The site on SapC, a protein from Hyphomicrobiales, posed a mixed chemical problem. Nonpolar side chains and backbone hydrogen-bonding groups lay along its strands, bordered by loops rich in charged residues. A binder, here an 82-residue minibinder, had to cover the nonpolar surface while making up for any water it displaced from the polar groups.

Target sequence: MYKNLAPFSYERKRLELFNIFQYKHLNKTITFPVSLVEVNNVAHSYPVLWQRNKDGVELVALVGLEADHNYALSRHPNFVQCNLLILEAYPFALAKTDKDNHWRILVDEVMGQGEDDPAPLRTAAGELSPEADHRLSALRIFAESYGRTQALSQLLDRVGLLKPWDVSLKIGERFVGLQGLEVLDRDVDIRRLKLAGVIEQVGWDAIHLATMHELSLFRMQNLLEARTAPRAA

Starting binder sequence: MYVKGKPEVFALHGEPIYILESFVFEDGDDVDDELQGESYAVQVPLDPGEKPTPEQLEKLIEMGKEKIKKEYPDEDIDIEVQ

Predicted starting complex, target first:
């Protein structure tokens, strides 16, 4: 997702902000982090589930089945009404420092492709441009619940509620595998027992996320339809 | 000219990265005020749990020198790492 990250300062003098569709490298990424604050909106369009990393699990939206088929960047009718906050905030990113474990803003210094002119970071008067303000505001909204989103995801993993969801799909004559994705344990009795303990610790967020996650899995049909349907021309 | 380099490890969505941010100061700048300096950043990936090595820092220093050299081709670039 990110190519050339630098620490961001509000006193930074120059940065070019391209239209999101001009960042062509983003099409290679089919999972994006989501925060609890946006989960209701995202779950209407995409599966919301966990990605297994080397460091643990992260709550993500599945926005495509293969690289270069990212429907969050495609204007496809099934997905055009849903914007992920992490993509609305791009090129700004949220990171954690190793030294003091505090949240920081990074920026991805990437030249957009295509003919549209970029927006500046600042107006001639020295104020943040409307485009910069919008993207940083989206990052702030994402950040509002990201810490507790991570904490809840890690708790679900520690109690053993997350299980591998290894999906192999037939697309035309090819098989496409989705690896490293995890879902809530499908055993309803085990899930209810262990989830009760999680609800006791974190309350409503656990019920909210579990419900939205389960409903969002039906959105696999949106991805399959978009990938297998004939395109115009 | 004075160049101050700050190496730091960040965790970005479960992916550790090692960043060297270099600040280029001109004569008359307050070198303790990083806002007066022009910032140049370079990065290398890390594996999870990997600590940065001196070799990785040296690689970042060379990458930073190259990036600054493009903007200051007639200068000898020496990055003072903090």
């Amino acid at each position: 997702m990110y190519k050339n990250l630098a620490p961001f300062s509000y006193e930074r003098k120059r940065l070019e902000l391209f239209n999101i569709f001009q960042y062509k490298h983003l099409n290679k990424t089919i999972t994006f982090p989501v925060s609890l604050v946006e989960v209701n909106n995202v779950a209407h369009s995409y599966p919301v589930l966990w990605q297994r990393n080397k460091d643990g699990v992260e709550l993500v939206a599945l926005v495509g089945l293969e690289a270069d088929h990212n429907y969050a960047l495609s204007r496809h009718p099934n997905f055009v009404q849903c914007n992920l906050l992490i993509l609305e905030a791009y090129p700004f990113a949220l990171a954690k420092t190793d030294k003091d474990n505090h949240w920081r803003i990074l920026v991805d210094e990437v030249m957009g492709q295509g003919e549209d002119d970029p927006a500046p970071l600042r107006t001639a008067a020295g104020e943040l441009s409307p485009e910069a303000d919008h993207r940083l505001s989206a990052l702030r909204i994402f950040a509002e619940s990201y810490g507790r989103t991570q904490a809840l995801s890690q708790l679900l993993d520690r109690v053993g509620l997350l299980k591998p969801w290894d999906v192999s799909l037939k697309i035309g004559e090819r098989f496409v595998g989705l690896q490293g994705l995890e879902v809530l344990d499908r055993d309803v009795d085990i899930r209810r027992l262990k989830l009760a303990g999680v609800i006791e610790q974190v309350g409503w967020d656990a019920i909210h996320l579990a419900t939205m996650h389960e409903l969002s899995l039906f959105r696999m049909q949106n991805l399959l339809e978009a990938r297998t349907a004939p395109r115009a021309a | 000219m004075y160049v101050k380099g700050k190496p730091e490890v960040f965790a970005l969505h479960g992916e550790p990265i090692y960043i060297l941010e270099s600040f280029v100061f001109e004569d008359g700048d307050d070198v303790d005020d990083e806002l007066q300096g022009e910032s140049y950043a370079v990065q290398v990936p890390l594996d999870p749990g990997e600590k940065p090595t001196p070799e990785q820092l040296e690689k970042l220093i060379e990458m930073g020198k190259e990036k600054i050299k493009k903007e200051y081709p007639d200068e000898d670039i020496d990055i003072e790492v903090q």

All structures and binding outcomes described here came from computation, and none was measured. Each round applied one or two swaps to the incumbent, the best binder so far.

## Round 1: Phe10

The first swap was phenylalanine 10 to leucine, in the binder's first strand, where the ring lay against target Pro7, Ala95, Thr97, Arg104 and Leu106. Predicted affinity decreased sharply, and the starting design remained the incumbent. The variant could not be placed reliably on the target; leucine probably lacked the breadth to span this patch.

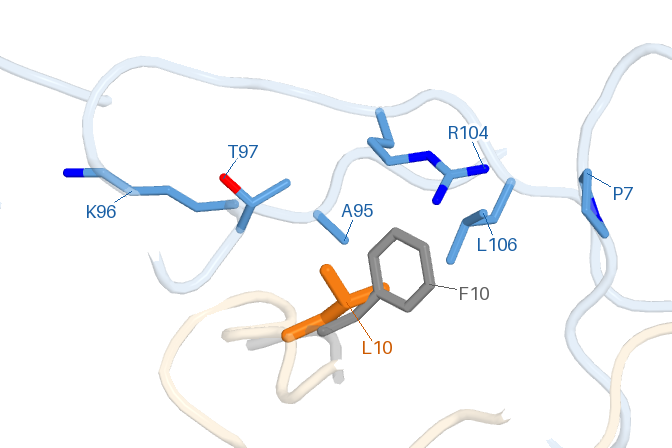
Phenylalanine 10 to leucine near target Pro7, Ala95 and Leu106, with the old side chain gray, the new one orange and target residues blue. Each close-up shows one of several predicted models, with close polar atoms joined by dashes; the text follows the consensus of the predictions, so the two can differ.

## Round 2: Ile17 and Lys67

Isoleucine 17 to valine, in the second strand, accompanied lysine 67 to leucine, in the helix. The isoleucine had rested on target Leu5, while the lysine grazed target Asn4 and Glu109. Predicted binding was weaker, and both swaps were dropped. Valine scarcely reached Leu5 and the new leucine held no lasting contact, so reduced nonpolar packing was a plausible, though unisolated, cause.

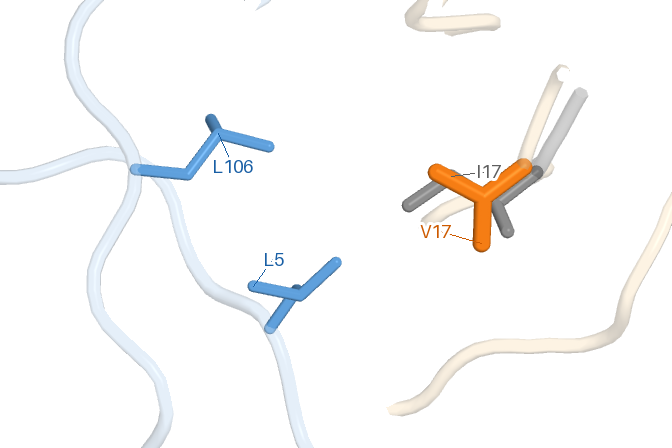
Isoleucine 17 to valine beside target Leu5 and Leu106.

## Round 3: Ala11

Alanine 11 to valine altered a first-strand residue whose backbone hydrogen-bonded to that of target Lys96. The swap was predicted to strengthen binding and entered the incumbent. That bond persisted, and binder Gln36 gained a backbone hydrogen bond with target Lys13. Valine itself added no contact, but its β-branched side chain may have steadied the strand.

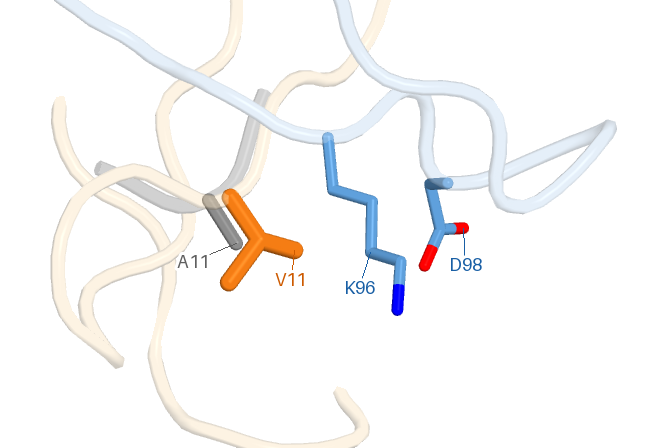
Alanine 11 to valine beside target Lys96 and Asp98.

## Round 4: Val9

In the same strand, valine 9 to histidine replaced a residue that touched target Asp98 and paired with its backbone. Predicted affinity was essentially unchanged, so valine stayed. Histidine kept both interactions and added a hydrogen bond to Asp98, perhaps offset by losses elsewhere: binder Gln36 released target Lys13, and binder Glu38 lost its salt bridge with target Arg14.

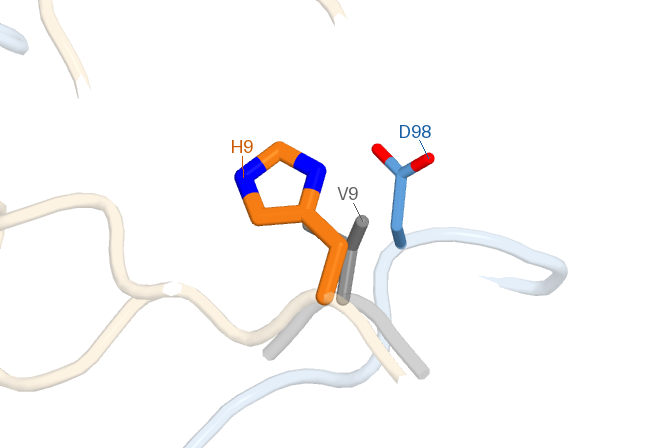
Valine 9 to histidine next to target Asp98.

## Round 5: Glu8 and Asp47

Glutamate 8 to aspartate, in the first strand, came with aspartate 47 to tyrosine, in a loop. The old residues had formed salt bridges with target Arg104 and Lys54, respectively. Predicted binding was far weaker, and the pair was discarded. No reliable complex emerged. Shortening one acid and removing the other could have disrupted either bridge or both.

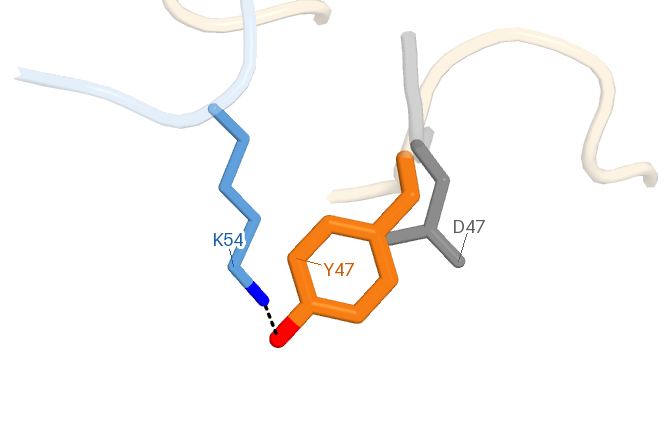
Aspartate 47 to tyrosine near target Lys54.

## Round 6: Phe10 and Ala41

This round combined phenylalanine 10 to aspartate, at the patch around target Pro7 and Leu106, with alanine 41 to arginine, where the third strand met target Ala6. Predicted affinity decreased steeply, and neither was kept. The binding geometry was uncertain, but burying charges against largely nonpolar surface would likely have been costly.

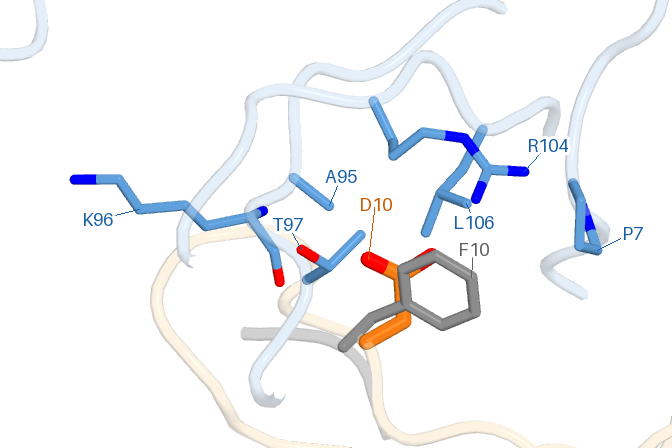
Phenylalanine 10 to aspartate, laid onto the earlier design's pose, near target Pro7, Ala95 and Leu106.

## Round 7: Gln36

Glutamine 36 to glutamate put a charge on the loop residue that shared a backbone hydrogen bond with target Lys13. Predicted binding stayed about the same, and the incumbent stood. Glutamate found no stable partner, suggesting that the bond had contributed little.

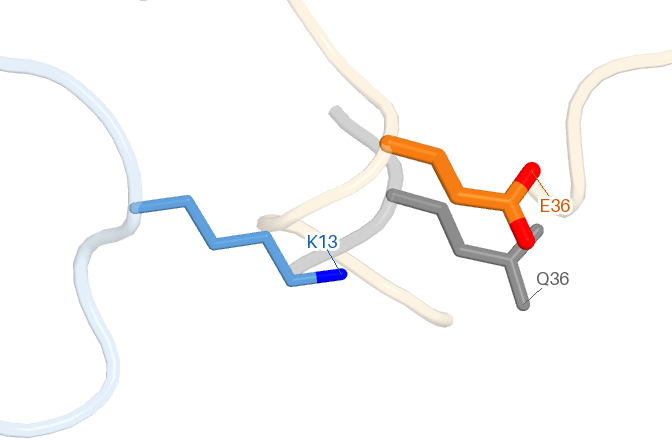
Glutamine 36 to glutamate near target Lys13.

## Round 8: Leu12 and Ile17

Leucine 12 to glycine was paired with isoleucine 17 to phenylalanine. The first-strand leucine had contacted target Tyr2 and Ala95, while the isoleucine now only brushed target Leu5 and Leu106. The pair was predicted to weaken binding greatly and was rejected. No dependable pose resulted. Glycine may have removed packing and loosened the strand, or phenylalanine may have crowded its surroundings.

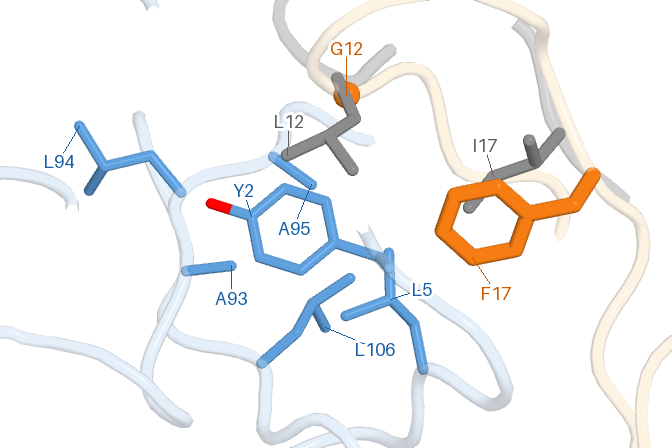
Leucine 12 to glycine and isoleucine 17 to phenylalanine among target Tyr2, Leu5, Ala95 and Leu106.

## Round 9: Glu21

Glutamate 21 to tryptophan enlarged a second-strand residue that lay against target Pro7. A large decrease in predicted affinity left glutamate in place. Tryptophan made no persistent contact. Although binder Ser39 gained a hydrogen bond to the Pro7 backbone, binder Phe10, Ile19 and Leu35 lost their packing against target Pro7, Leu5 and Glu11, respectively. The bulky ring may have shifted how the binder sat.

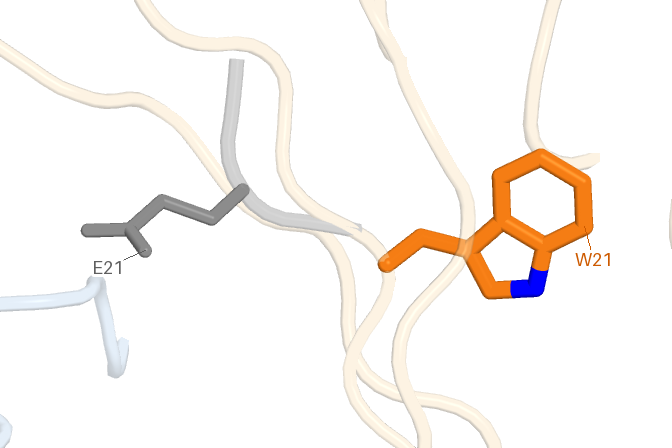
Glutamate 21 to tryptophan, with the old binder laid onto the new pose and no target residue close enough to draw.

## Round 10: Gly14

Glycine 14 to glutamine added a side chain where a binder loop skimmed target Asn53, Asp55 and Glu58. Predicted binding was much weaker, so glycine was retained. Glutamine made a backbone hydrogen bond with Asn53, but binder His13, Leu35 and Gln36 lost contacts with target Phe142, Glu11 and Lys13, respectively. The loop probably relied on glycine's small size or backbone freedom.

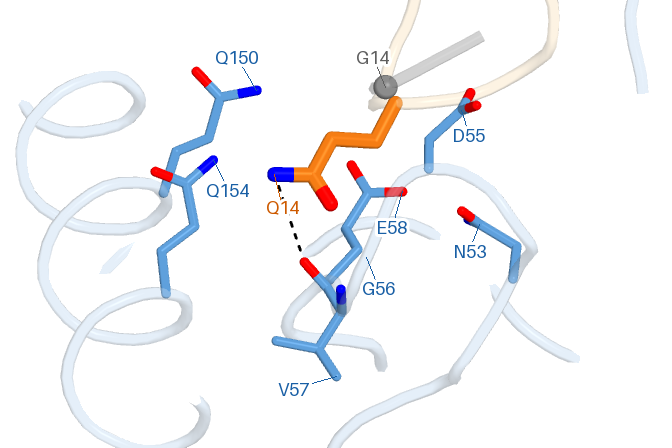
Glycine 14 to glutamine near target Asn53, Asp55 and Glu58.

## Round 11: Leu12 and His13

Leucine 12 to tryptophan and histidine 13 to arginine changed adjacent residues. Leucine had touched target Tyr2 and Ala95; the loop histidine had nestled against target Pro33, Phe142 and Tyr146, hydrogen-bonding with Tyr146 and target Asn53. Predicted affinity decreased markedly, and both were set aside. Tryptophan retained only Tyr2. Arginine kept Pro33 and Tyr146 but lost Phe142 and both hydrogen bonds. New salt bridges, from this arginine to target Glu58 and from binder Glu21 to target Arg12, apparently could not compensate for a poorer fit.

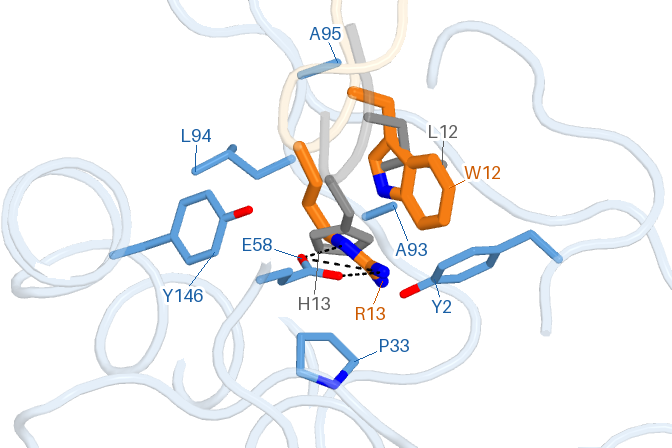
Leucine 12 to tryptophan and histidine 13 to arginine among target Tyr2, Pro33, Glu58 and Tyr146.

## Round 12: Val9 and Phe10

Valine 9 to tyrosine, opposite target Asp98, was joined by phenylalanine 10 to glutamine, at the patch containing target Pro7 and Leu106. Together they were predicted to weaken binding severely, and neither survived. The variant had no trustworthy placement. Loss of the phenyl ring was the likelier cause, given round 1, although tyrosine could have contributed.

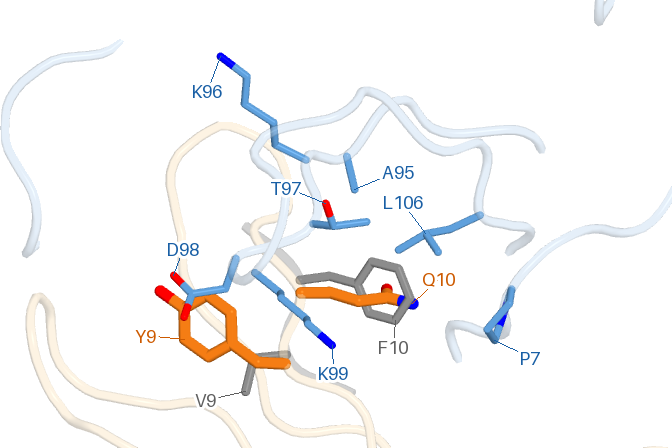
Valine 9 to tyrosine and phenylalanine 10 to glutamine, laid onto the earlier design's pose, near target Pro7, Asp98 and Leu106.

## Round 13: Leu35 and Gln43

The swaps were leucine 35 to glutamate, in a loop contacting target Glu11 and Lys13, and glutamine 43 to lysine, at a third-strand hydrogen bond to the backbone of target Leu5. Predicted binding was far weaker, and the incumbent held. The new glutamate lay against Glu11, probably repelling it, while lysine touched Leu5 without the hydrogen bond. The bridge from binder Glu38 to target Arg14 also disappeared. Either swap could have been responsible.

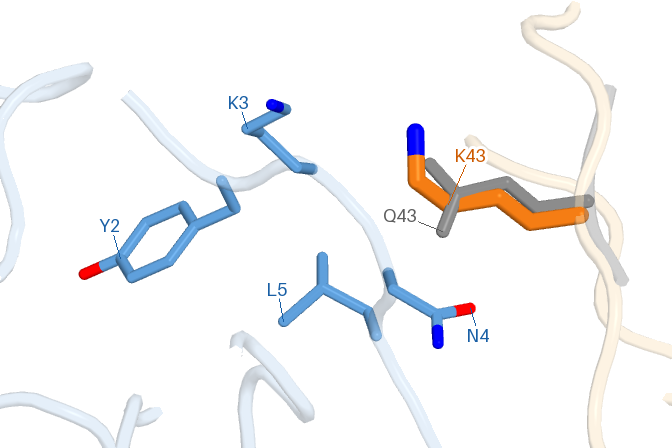
Glutamine 43 to lysine beside target Asn4 and Leu5.

## Round 14: Leu12 and Pro48

Leucine 12 to valine shortened the side chain on target Tyr2 and Ala95, while proline 48 to alanine altered a loop contact with target Lys54 and Asp55. Predicted affinity increased, and both joined the incumbent. Valine met target Tyr2 and Leu5, and alanine kept only Lys54. Binder His13 and Ile17 settled against Tyr2 and Leu5, respectively, although binder Val9 let go of target Asp98. Closer packing around the target's N-terminus may have explained the gain, but neither swap was tested alone.

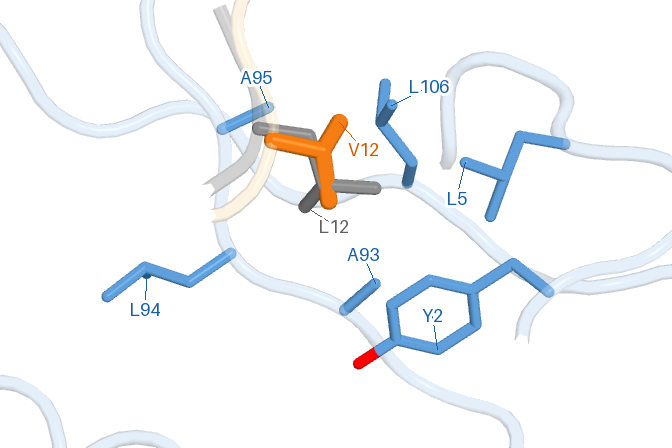
Leucine 12 to valine among target Tyr2, Leu5 and Ala95.

## Round 15: Gln43 and Lys67

Glutamine 43 to glutamate was tried with lysine 67 to arginine. Glutamine had hydrogen-bonded to the backbone of target Leu5, and lysine had lightly touched target Asn4 and Glu109. Predicted affinity hardly moved, and neither was adopted. Glutamate preserved a hydrogen bond to that backbone and arginine made no sustained contact, consistent with a little-altered interface.

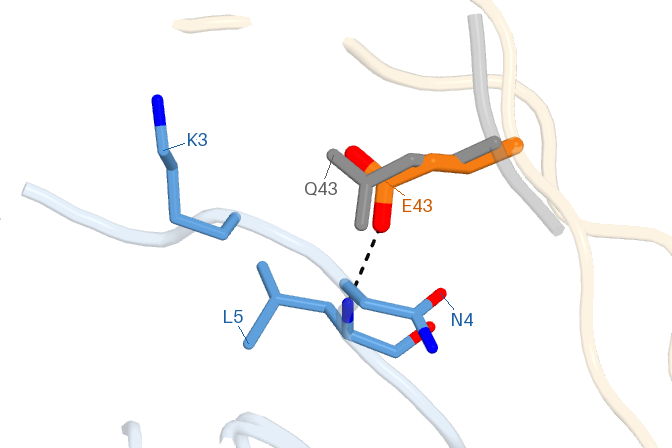
Glutamine 43 to glutamate beside target Lys3, Asn4 and Leu5.

## Round 16: Leu35 and Gln56

Leucine 35 to tyrosine changed the loop residue resting on target Glu11, and glutamine 56 to histidine changed a helix residue without a regular target partner. Predicted binding was stronger, making this variant the incumbent. Tyrosine spread across target Ser9, Glu11 and Arg12, whereas histidine remained unengaged. The broad ring with its polar tip plausibly suited this polar loop, though its effect was not isolated.

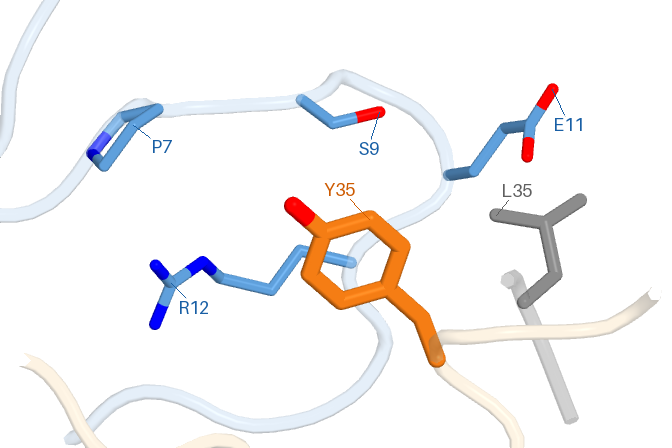
Leucine 35 to tyrosine near target Ser9, Glu11 and Arg12.

## Round 17: Tyr35 and Ala41

Tyrosine 35 to arginine removed the ring from target Ser9, Glu11 and Arg12, while alanine 41 to tyrosine enlarged the residue on target Ala6. Predicted affinity decreased greatly, and both were abandoned. Arginine retained only Glu11. The new tyrosine reached target Ala6 and Pro7, binder Glu21 lost Pro7, and binder Glu8 approached the like charge of target Asp98. Lost loop coverage and crowding at position 41 were both possible causes.

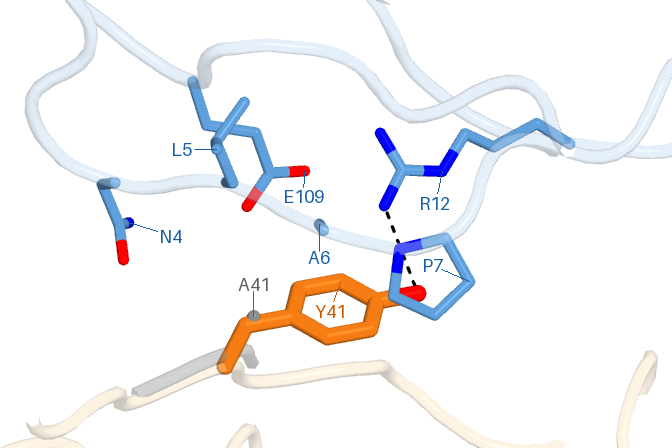
Alanine 41 to tyrosine near target Ala6 and Pro7.

## Round 18: Phe10 and Ile19

Phenylalanine 10 to valine, at the patch around target Pro7, accompanied isoleucine 19 to tyrosine, where the second strand touched target Leu5. The pair was predicted to weaken binding substantially and was not carried forward. Valine kept target Ala95 and Thr97 but lost Pro7, Arg104 and Leu106, and tyrosine lay on Pro7 instead of Leu5. Hydrogen bonds gained with target Asp98 and Tyr2 seemingly could not replace that packing.

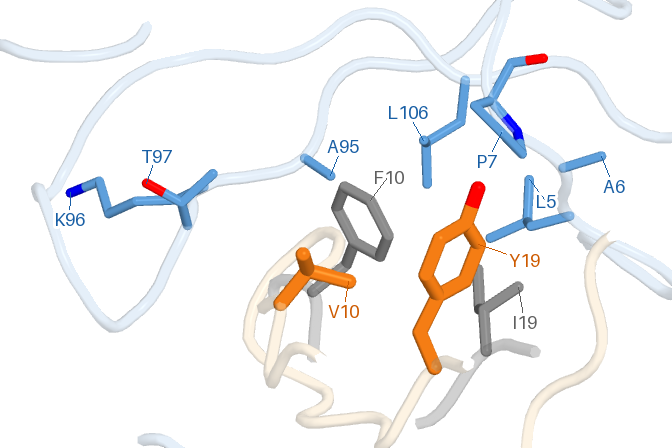
Phenylalanine 10 to valine and isoleucine 19 to tyrosine among target Leu5, Pro7, Ala95 and Thr97.

## The resulting design

The best design came from round 16 and carried alanine 11 to valine, leucine 12 to valine, leucine 35 to tyrosine, proline 48 to alanine and glutamine 56 to histidine. Its predicted binding was far stronger than the starting design's, and its interface was modelled with confidence.

Final binder sequence: MYVKGKPEVFVVHGEPIYILESFVFEDGDDVDDEYQGESYAVQVPLDAGEKPTPEHLEKLIEMGKEKIKKEYPDEDIDIEVQ

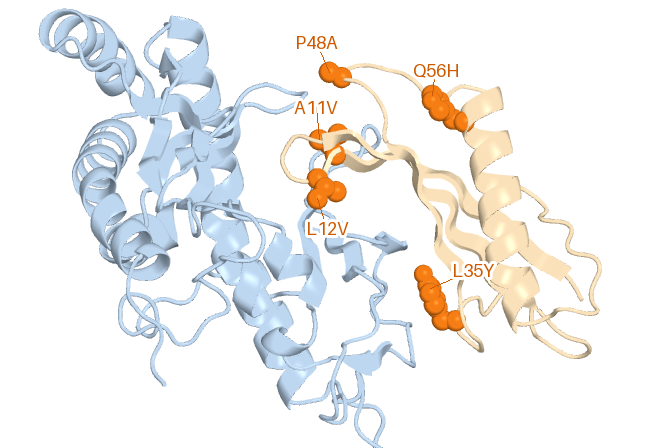
The final complex, with the target pale blue, the binder pale orange and side chains that differ from the start as orange spheres.

The predictions favored a binder strand anchored by aromatic Phe10, with Val11 pairing to the backbone of target Lys96. Branched aliphatic residues at binder positions 12, 17 and 19 covered target Leu5. The preferred loops had His13 against target Pro33 and Tyr146, glycine at 14, and Tyr35 across target Ser9, Glu11 and Arg12. Around them, binder acids at 8, 15, 21, 33 and 38 met target lysines and arginines, although most were never varied.

The predictions disfavored replacing Phe10, putting glutamine at 14 or putting tryptophan at 21. Paired swaps argued more tentatively against glycine or tryptophan at 12, arginine at 13, charge at 35, bulk at 41 and disturbing the acids at 8 and 47 together. Overall, they favored close packing over extra polar bonds gained at its expense.